Q: What chemical problem does this site pose for a binder?

A: The target, a DUF4878 domain-containing protein from Pseudomonas turukhanskensis, presents hydrophobic helix faces, a loop mixing polar and nonpolar residues, and an exposed strand edge. A binder has to cover the greasy patches while accommodating the charges and backbone groups beside them. All structures and binding changes here are computed, with each variant judged on its predicted interface rather than by measurement.

Q: The target sequence is: MLTRMPPPSTTSRRAVNLYALLATFTACAESPKLDSLEQVRAFITIVVGQAATDEAEAFALLKAHIEAAKGHCPLSIADLDAIAARFTRAAAQRLADLGEPTGVVEFISEKRVGETMVREQFLQHRGRYPSLWTFDFYRTAGGWTLFSVNTDRDAAELLAF

The starting binder, a 63-residue minibinder, is: RRVITPRDQLIDFYRFFKSRGASGPFDPDDAERLIEEVGDDPSSAQEARRAFARAYRESAARR

Folding the sequences together gives this model.
């Protein structure tokens, strides 16, 4: 769905470009199946980036992934909803402890176990301290499917002091 | 390790959709230039991320 645009004679080049970009995105209709680790990293990047401006939407993306996996995903909707609820309840403390998100995301590591399991670790940059996001995926006939998401681990686990 | 700006996030999303067979009226190089221009502005980048998230959720609901 496109946002209402001002007339072209009064519209900045950036506003026109945004509407054209939105039209491109709304034309995409393919299943969001994750066939490669590159696609997994891209998906996680967007989830963690979206959480900077809309945490509920970030979890809605994860929920959509689980729904698209049609029962292949080991993480249930109920499990994800419980994680999202805990994350939401911690929002005020997270803001006080870590500061505001900057919008920058940092890929830290991709640790594989054989051909079928991967752990992806990302940092969401914030004004005072980063938030560590850890995702575990399992390879099925439905592609790479999420089986764990964790936001409770301290980013200091990545440091050797 | 890779630091990923909001601009880079949008390019990654476009490439993800393209890898899933998405097509549009833009030549791929023109589309990436457009995404870069949108991504240079924080408010436009935020709007674009929301639009992409909506498109993802809509595509996930298809059968």
């Amino acid at each position: 769905m496109l946002t209402r645009m001002p007339p072209p004679s009064t519209t900045s080049r950036r506003a026109v470009n945004l509407y054209a970009l939105l039209a491109t995105f709304t034309a995409c209709a393919e299943s969001p199946k994750l066939d490669s680790l590159e696609q997994v990293r891209a998906f996680i990047t967007i989830v963690v980036g979206q959480a900077a401006t809309d945490e509920a939407e970030a979890f809605a993306l994860l929920k959509a992934h689980i729904e698209a996996a049609k029962g292949h995903c080991p993480l249930s909707i109920a499990d994800l909803d419980a994680i999202a609820a805990r994350f939401t309840r911690a929002a005020a403390q997270r803001l006080a402890d870590l500061g505001e998100p900057t919008g920058v995301v940092e890929f830290i590591s991709e640790k594989r176990v054989g051909e079928t399991m991967v752990r992806e670790q990302f940092l969401q940059h914030r004004g005072r301290y980063p938030s560590l996001w850890t995702f575990d995926f399992y390879r099925t006939a439905g592609g790479w499917t999420l089986f764990s998401v964790n936001t409770d681990r301290d980013a200091a686990e990545l440091l050797a002091f | 390790r890779r630091v990923i700006t909001p601009r880079d996030q949008l390019i990654d999303f476009y490439r993800f959709f393209k890898s899933r067979g998405a097509s549009g009226p833009f030549d791929p190089d023109d589309a990436e230039r457009l995404i870069e221009e949108v991504g240079d502005d924080p408010s436009s980048a935020q709007e674009a991320r929301r639009a992409f998230a909506r498109a993802y959720r809509e595509s996930a609901a298809r059968r």

What happens with S59A in the binder's third helix?

A: Predicted affinity increases. The serine donates a hydrogen bond to the backbone of target E30, whereas alanine packs against target C28 and P32. A small nonpolar group seems to suit this loop better than a hydroxyl does. The S59A variant becomes the current lead.

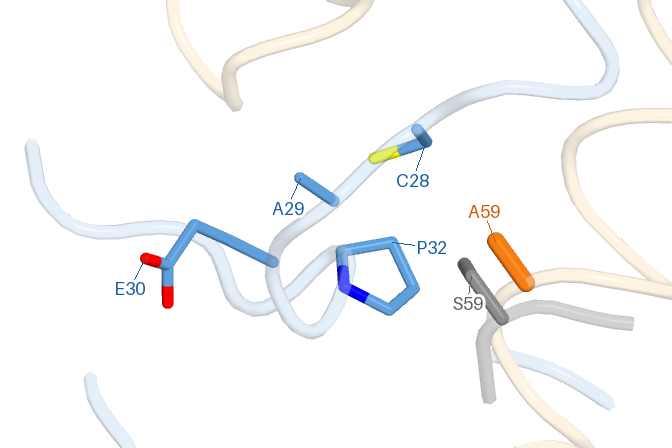
S59A beside target C28, A29, E30 and P32, with the old side chain in gray, the new one in orange and target residues in blue. These views use one predicted model apiece and draw its polar contacts as dashes; a bond that most other predictions lack is treated as absent in the text.

Q: What about P6E/F17H, both in the first helix?

A: The pair scores far below the current lead, and no reliable binding pose emerges. Binder P6 rests on target G103, and binder F17 lies against target F25 and C28. Both mutations put polar groups at nonpolar contacts, so either could be responsible.

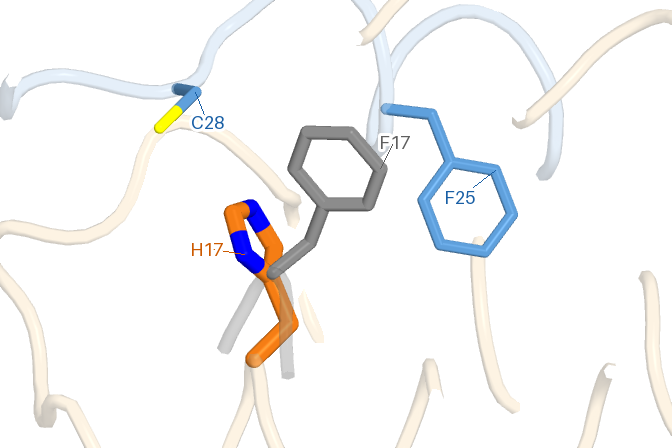
F17H, overlaid on the lead's pose, near target F25 and C28.

Q: How does F16Q/A55F fare?

A: It is a large predicted loss, with the binder's placement left uncertain. F16, in the first helix, packs against target P32, L34 and Q39, while A55, in the third, only grazes target F25 and T26. Glutamine gives up an aromatic surface, and phenylalanine may not fit where alanine sits, but the two effects cannot be separated.

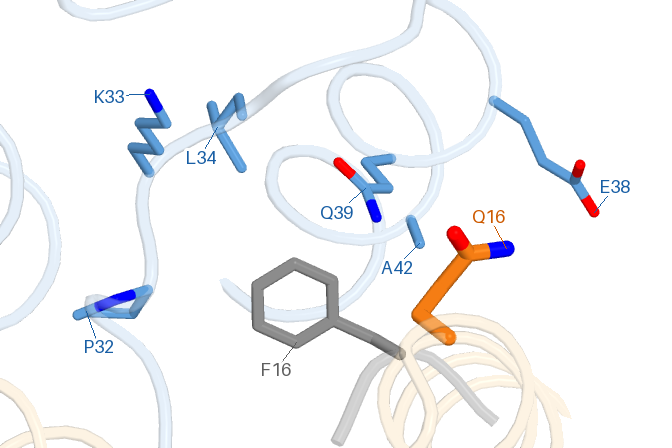
F16Q, overlaid on the lead's pose, among target P32, K33, L34, E38, Q39 and A42.

Q: And I4A, in the binder's strand?

A: It comes out behind in the prediction. Alanine keeps the backbone hydrogen bond to target V105 but loses isoleucine's packing against target T45 and V105. The strands still pair, and the smaller buried surface probably explains the cost.

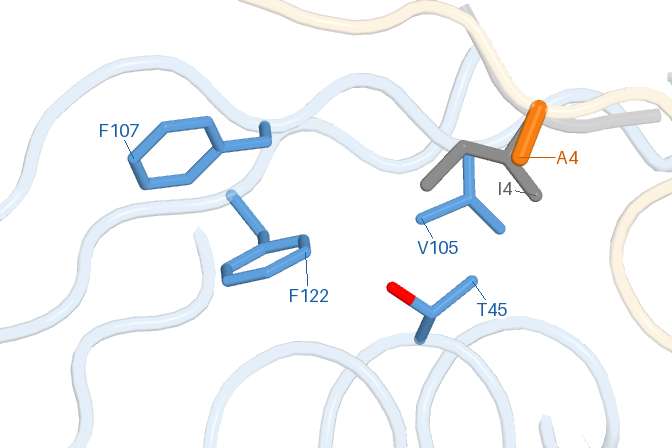
I4A near target T45, V105, F107 and F122.

Q: What does A22K/A55L do?

A: Predicted affinity decreases sharply, and the model finds no convincing pose. A22, in a binder loop, sits against target C28, and binder A55 lies just at the edge of target F25 and T26. Both replacements are much larger and one is charged, so crowding at either position is plausible.

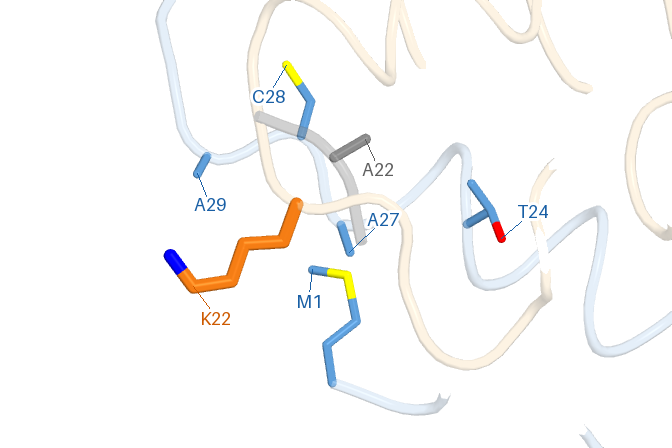
A22K, overlaid on the lead's pose, near target M1, T24, A27, C28 and A29.

Q: How about D27L, in that same binder loop?

A: This variant scores below the current lead. Neither aspartate nor leucine touches the target consistently, so the contacts do not explain the result.

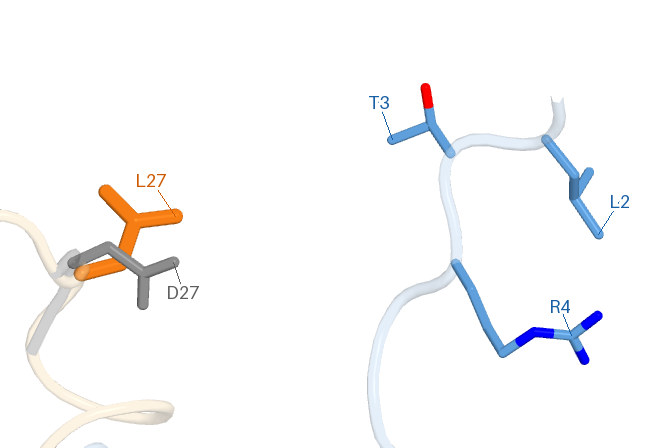
D27L with target L2, T3 and R4.

Q: What comes of R2Q/D27R?

A: The variant falls far behind in the prediction and has no dependable pose. R2, in the binder's strand, packs on target E106 and pairs with target F107 through the backbone, a bond glutamine could also make. Losing the positive charge near target E106 may matter. So may replacing binder D27, although it has no stable target contact.

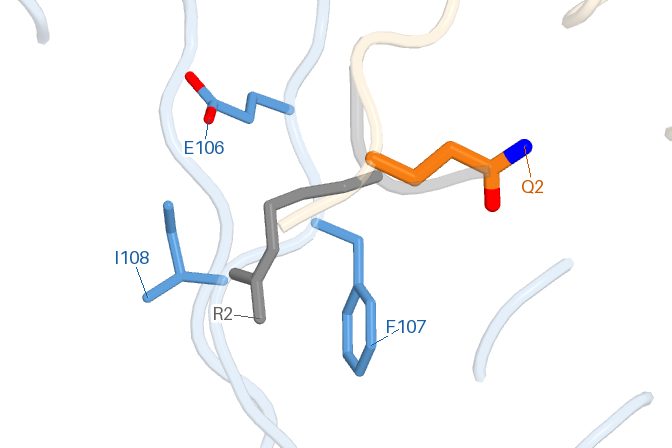
R2Q beside target E106, F107 and I108.

Q: And Q46F/R49L, in the third helix?

A: It scores far below the current lead, with no trustworthy arrangement of the complex. Binder Q46 packs on target T53, while binder R49 lies against target G49 and Q50 and hydrogen-bonds to the latter. Two hydrophobic side chains may be a poor match for this fairly polar patch, though neither is tested alone.

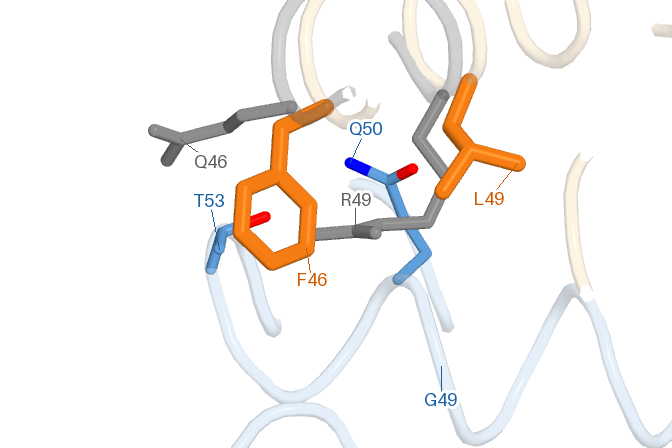
Q46F/R49L near target G49, Q50 and T53.

Q: What happens with I4A/R20L?

A: The combination comes out ahead in the prediction. Binder A4 again keeps only its backbone bond to target V105. In the first helix, R20 has hydrogen bonds to the backbone of target E30 and S31, packing on target K33 and a salt bridge to target D35. Leucine trades these for packing on target P32. Nearby, binder F16 leaves P32 and gains target A42, F43 and I46, while binder Q9 and R57 lose some packing.

Since I4A alone is a predicted loss, R20L is the likely source of the gain. Exposed polar bonds compete with water, and covering the proline while F16 settles into a hydrophobic patch may be worth more. Both mutations join S59A in the current lead.

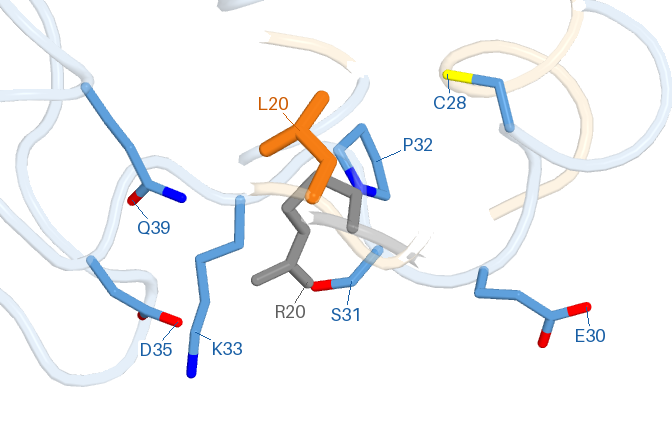
R20L near target C28, E30, S31, P32, K33, D35 and Q39.

Q: How does Y56Q/A60G, in the third helix, compare?

A: Predicted affinity decreases greatly, and the pose becomes uncertain. Binder Y56 packs among target P32, F43, L61 and A64, and binder A60 also touches target A64. Glutamine cannot supply the ring's broad surface, while glycine removes a methyl group and tends to loosen helices. Both may contribute.

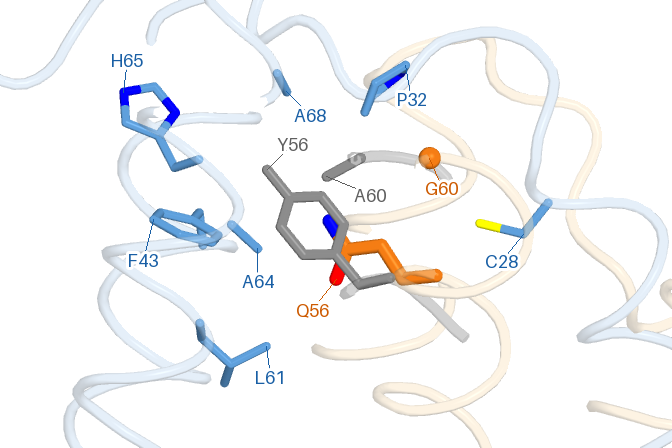
Y56Q/A60G, overlaid on the lead's pose, near target C28, P32, F43, L61, A64, H65 and A68.

Q: What about A4G/Y56R?

A: This is a large predicted loss, without a well-defined complex. Glycine could keep binder A4's backbone bond to target V105, but it makes a strand more flexible. Arginine would bring a charge into the hydrophobic pocket that binder Y56 occupies, which looks costly, though the variant does not isolate it.

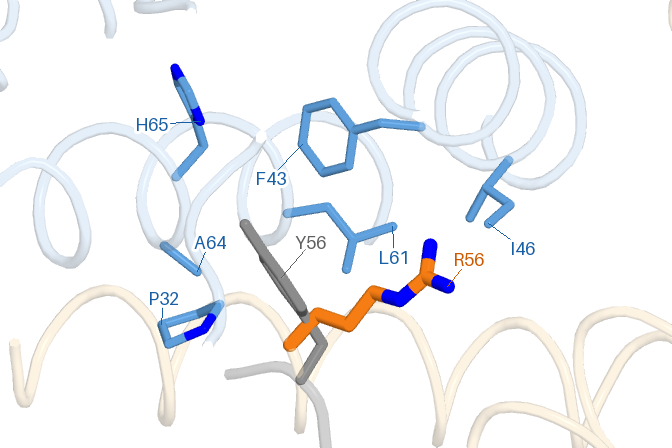
Y56R, overlaid on the lead's pose, among target P32, F43, I46, L61, A64 and H65.

Q: And R49S?

A: It scores about level with the current lead and is not carried forward. In this lead, binder R49 only brushes target Q50, and serine does the same. Packing shifts elsewhere, with gains at target V105, E57 and L61 and losses at target N17, A20 and L21. The long, charged side chain appears dispensable here.

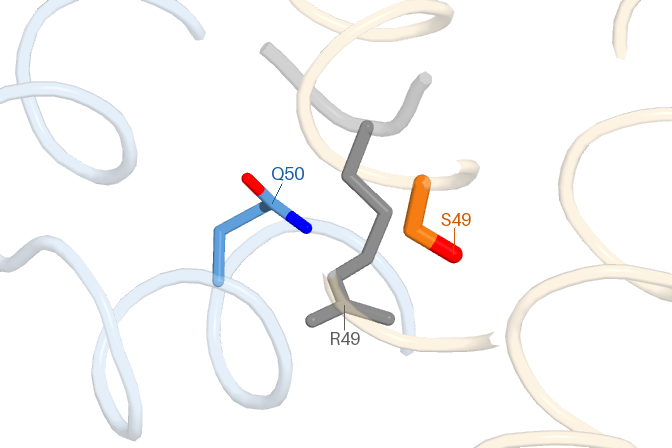
R49S beside target Q50.

Q: What does A22F/Y56Q give?

A: It comes out far behind in the prediction, with no settled pose. Phenylalanine adds bulk where binder A22 meets target C28, and glutamine removes the binder's ring from the pocket around target F43 and L61. Every variant replacing Y56 so far fares badly, which suggests the ring matters, but each carries a second mutation.

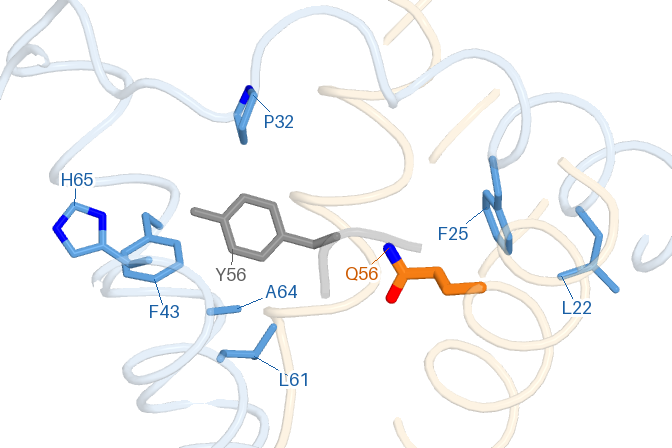
Y56Q, overlaid on the lead's pose, near target L22, F25, P32, F43, L61, A64 and H65.

Q: How about L20D/D41Q?

A: Predicted affinity decreases steeply, and the binder cannot be placed with confidence. Aspartate puts a negative charge where binder L20 covers target P32, in an already acidic region. D41, in a binder loop, lies against target R14, so glutamine may also give up a favorable attraction. Their separate shares are unknown.

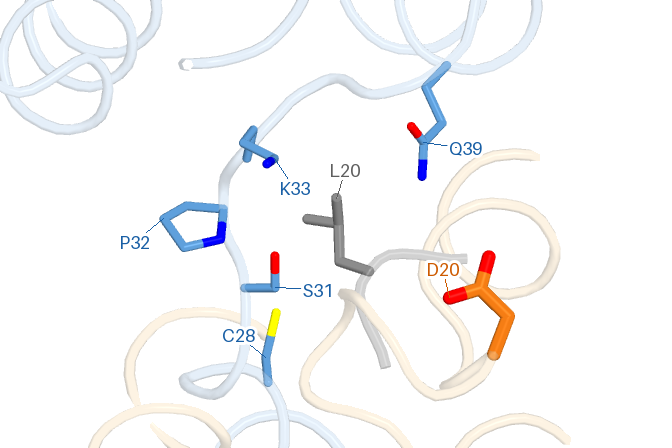
L20D, overlaid on the lead's pose, near target C28, S31, P32, K33 and Q39.

Q: What happens with A51V, in the third helix?

A: The prediction is essentially unchanged, so the current lead keeps alanine. Binder A51 packs on target L22, whereas valine packs on target F25, and binder R57 regains packing on target E57. Exchanging one hydrophobic neighbor for another seems to bring no net benefit.

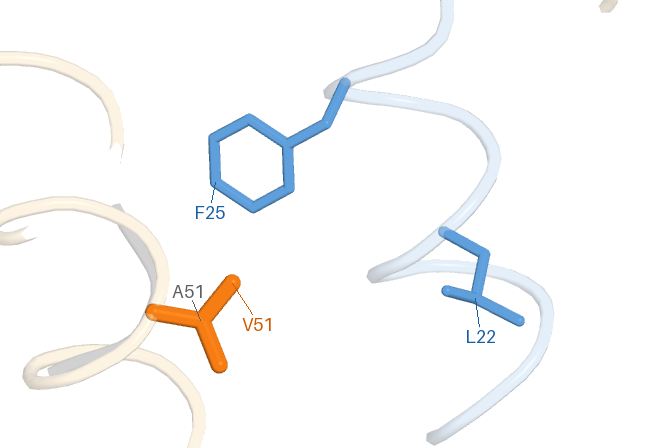
A51V near target L22 and F25.

Q: And R57Q/R63S?

A: This is a predicted gain. In the third helix, binder Q57 replaces arginine's salt bridge to target E57 with a hydrogen bond and still packs on target A60 and A64. At the binder's tail, S63 keeps a backbone hydrogen bond to target K70 and adds packing on target P32. Binder R49 also gains a hydrogen bond to the backbone of target G49. This variant alone cannot divide the credit, and both mutations enter the current lead.

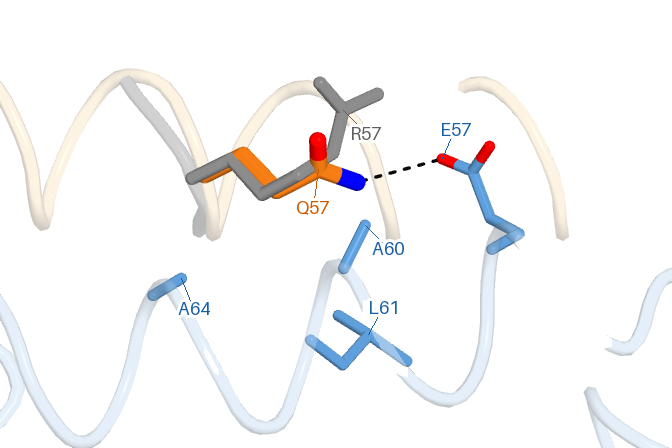
R57Q near target E57, A60, L61 and A64.

Q: What if Q57R puts the arginine back?

A: It scores far below the current lead. The salt bridge to target E57 returns and the packing on target A60 and A64 remains. Elsewhere, binder R1 loses target I108, binder F17 loses target F25, and binder R49 loses its bond to target G49, despite new packing by binder V38 and A51.

This isolates position 57: with S63 present, the prediction clearly prefers glutamine. A shorter, neutral side chain may sit more easily against the target's alanines, though the local contacts do not explain so large a difference.

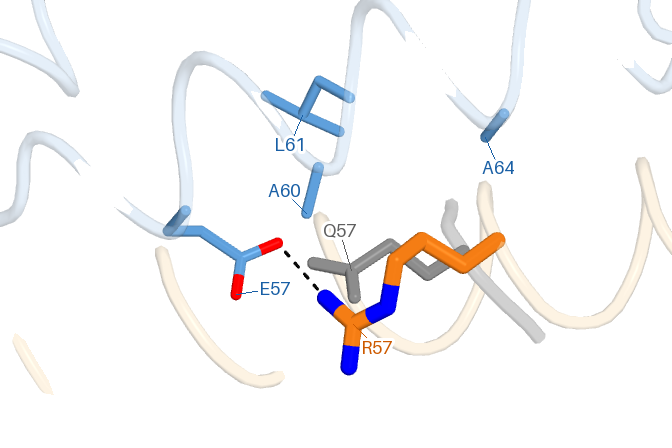
Q57R near target E57, A60, L61 and A64.

Q: And S44R/Q57R?

A: The result is a large predicted loss. S44, in the binder's third helix, has no consistent target contact, and arginine there only skims target L18. Binder R57 again forms its salt bridge, while binder R49 loses its hydrogen bonds to target G49 and Q50. Binder L34 and Q46 gain some packing. Q57R is enough for a large loss by itself, and S44R does not rescue it.

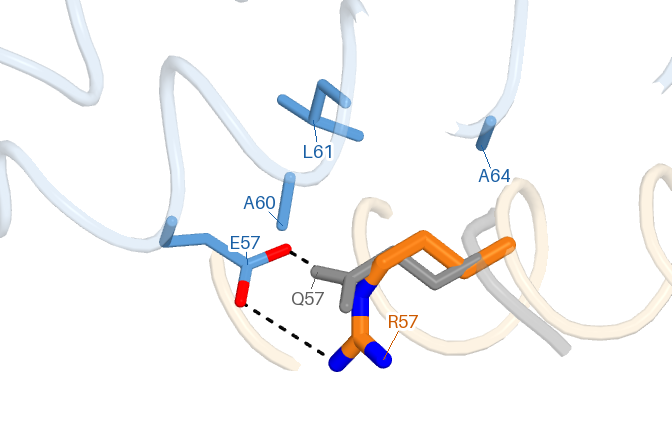
Q57R, from the S44R/Q57R variant, near target E57, A60, L61 and A64.

Q: Which design is best overall?

A: It is the one carrying I4A/R20L/R57Q/S59A/R63S, which scores far above the starting binder and has a confidently predicted interface.

Its sequence is: RRVATPRDQLIDFYRFFKSLGASGPFDPDDAERLIEEVGDDPSSAQEARRAFARAYQEAAARS

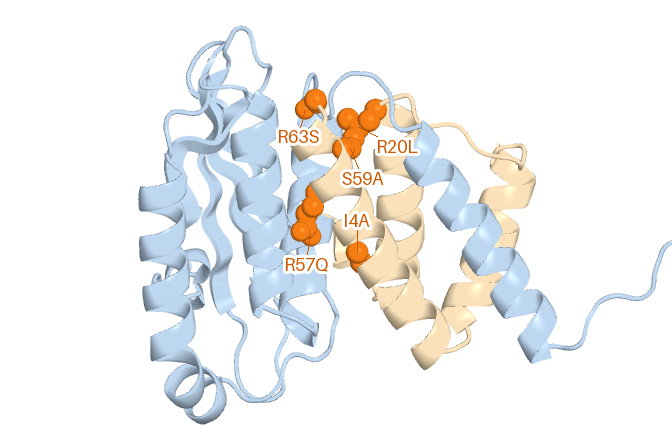
The final complex, with the target in pale blue, the binder in pale orange and side chains that differ from the start as orange spheres.

Q: What does this target want from a binder?

A: The predictions favor a hydrophobic center with aromatic side chains. Binder F16 lies against target L34, A42, F43 and I46, binder Y56 sits among target P32, F43, L61 and A64, and binder F17 and F52 meet target F25. Polar replacements at 16, 17 and 56 all accompany large predicted losses, though always with a second mutation.

Along the target loop around P32, the predictions favor nonpolar packing, with leucine at binder position 20 and alanine at 59, even at the expense of hydrogen bonds. At binder position 57, they favor neutral glutamine over an arginine salt bridge. Binder residues 2 and 4 pair with the target's strand through the backbone. Alanine at 4 is tolerated, but isoleucine scores higher in the only direct comparison.

Binder positions 49 and 51 accept serine and valine, respectively, with little predicted change. The predictions argue against leucine at binder position 27 and, less certainly, against bulk at 22 and 55, glycine at 4 or 60, and charged side chains on the target's hydrophobic patches.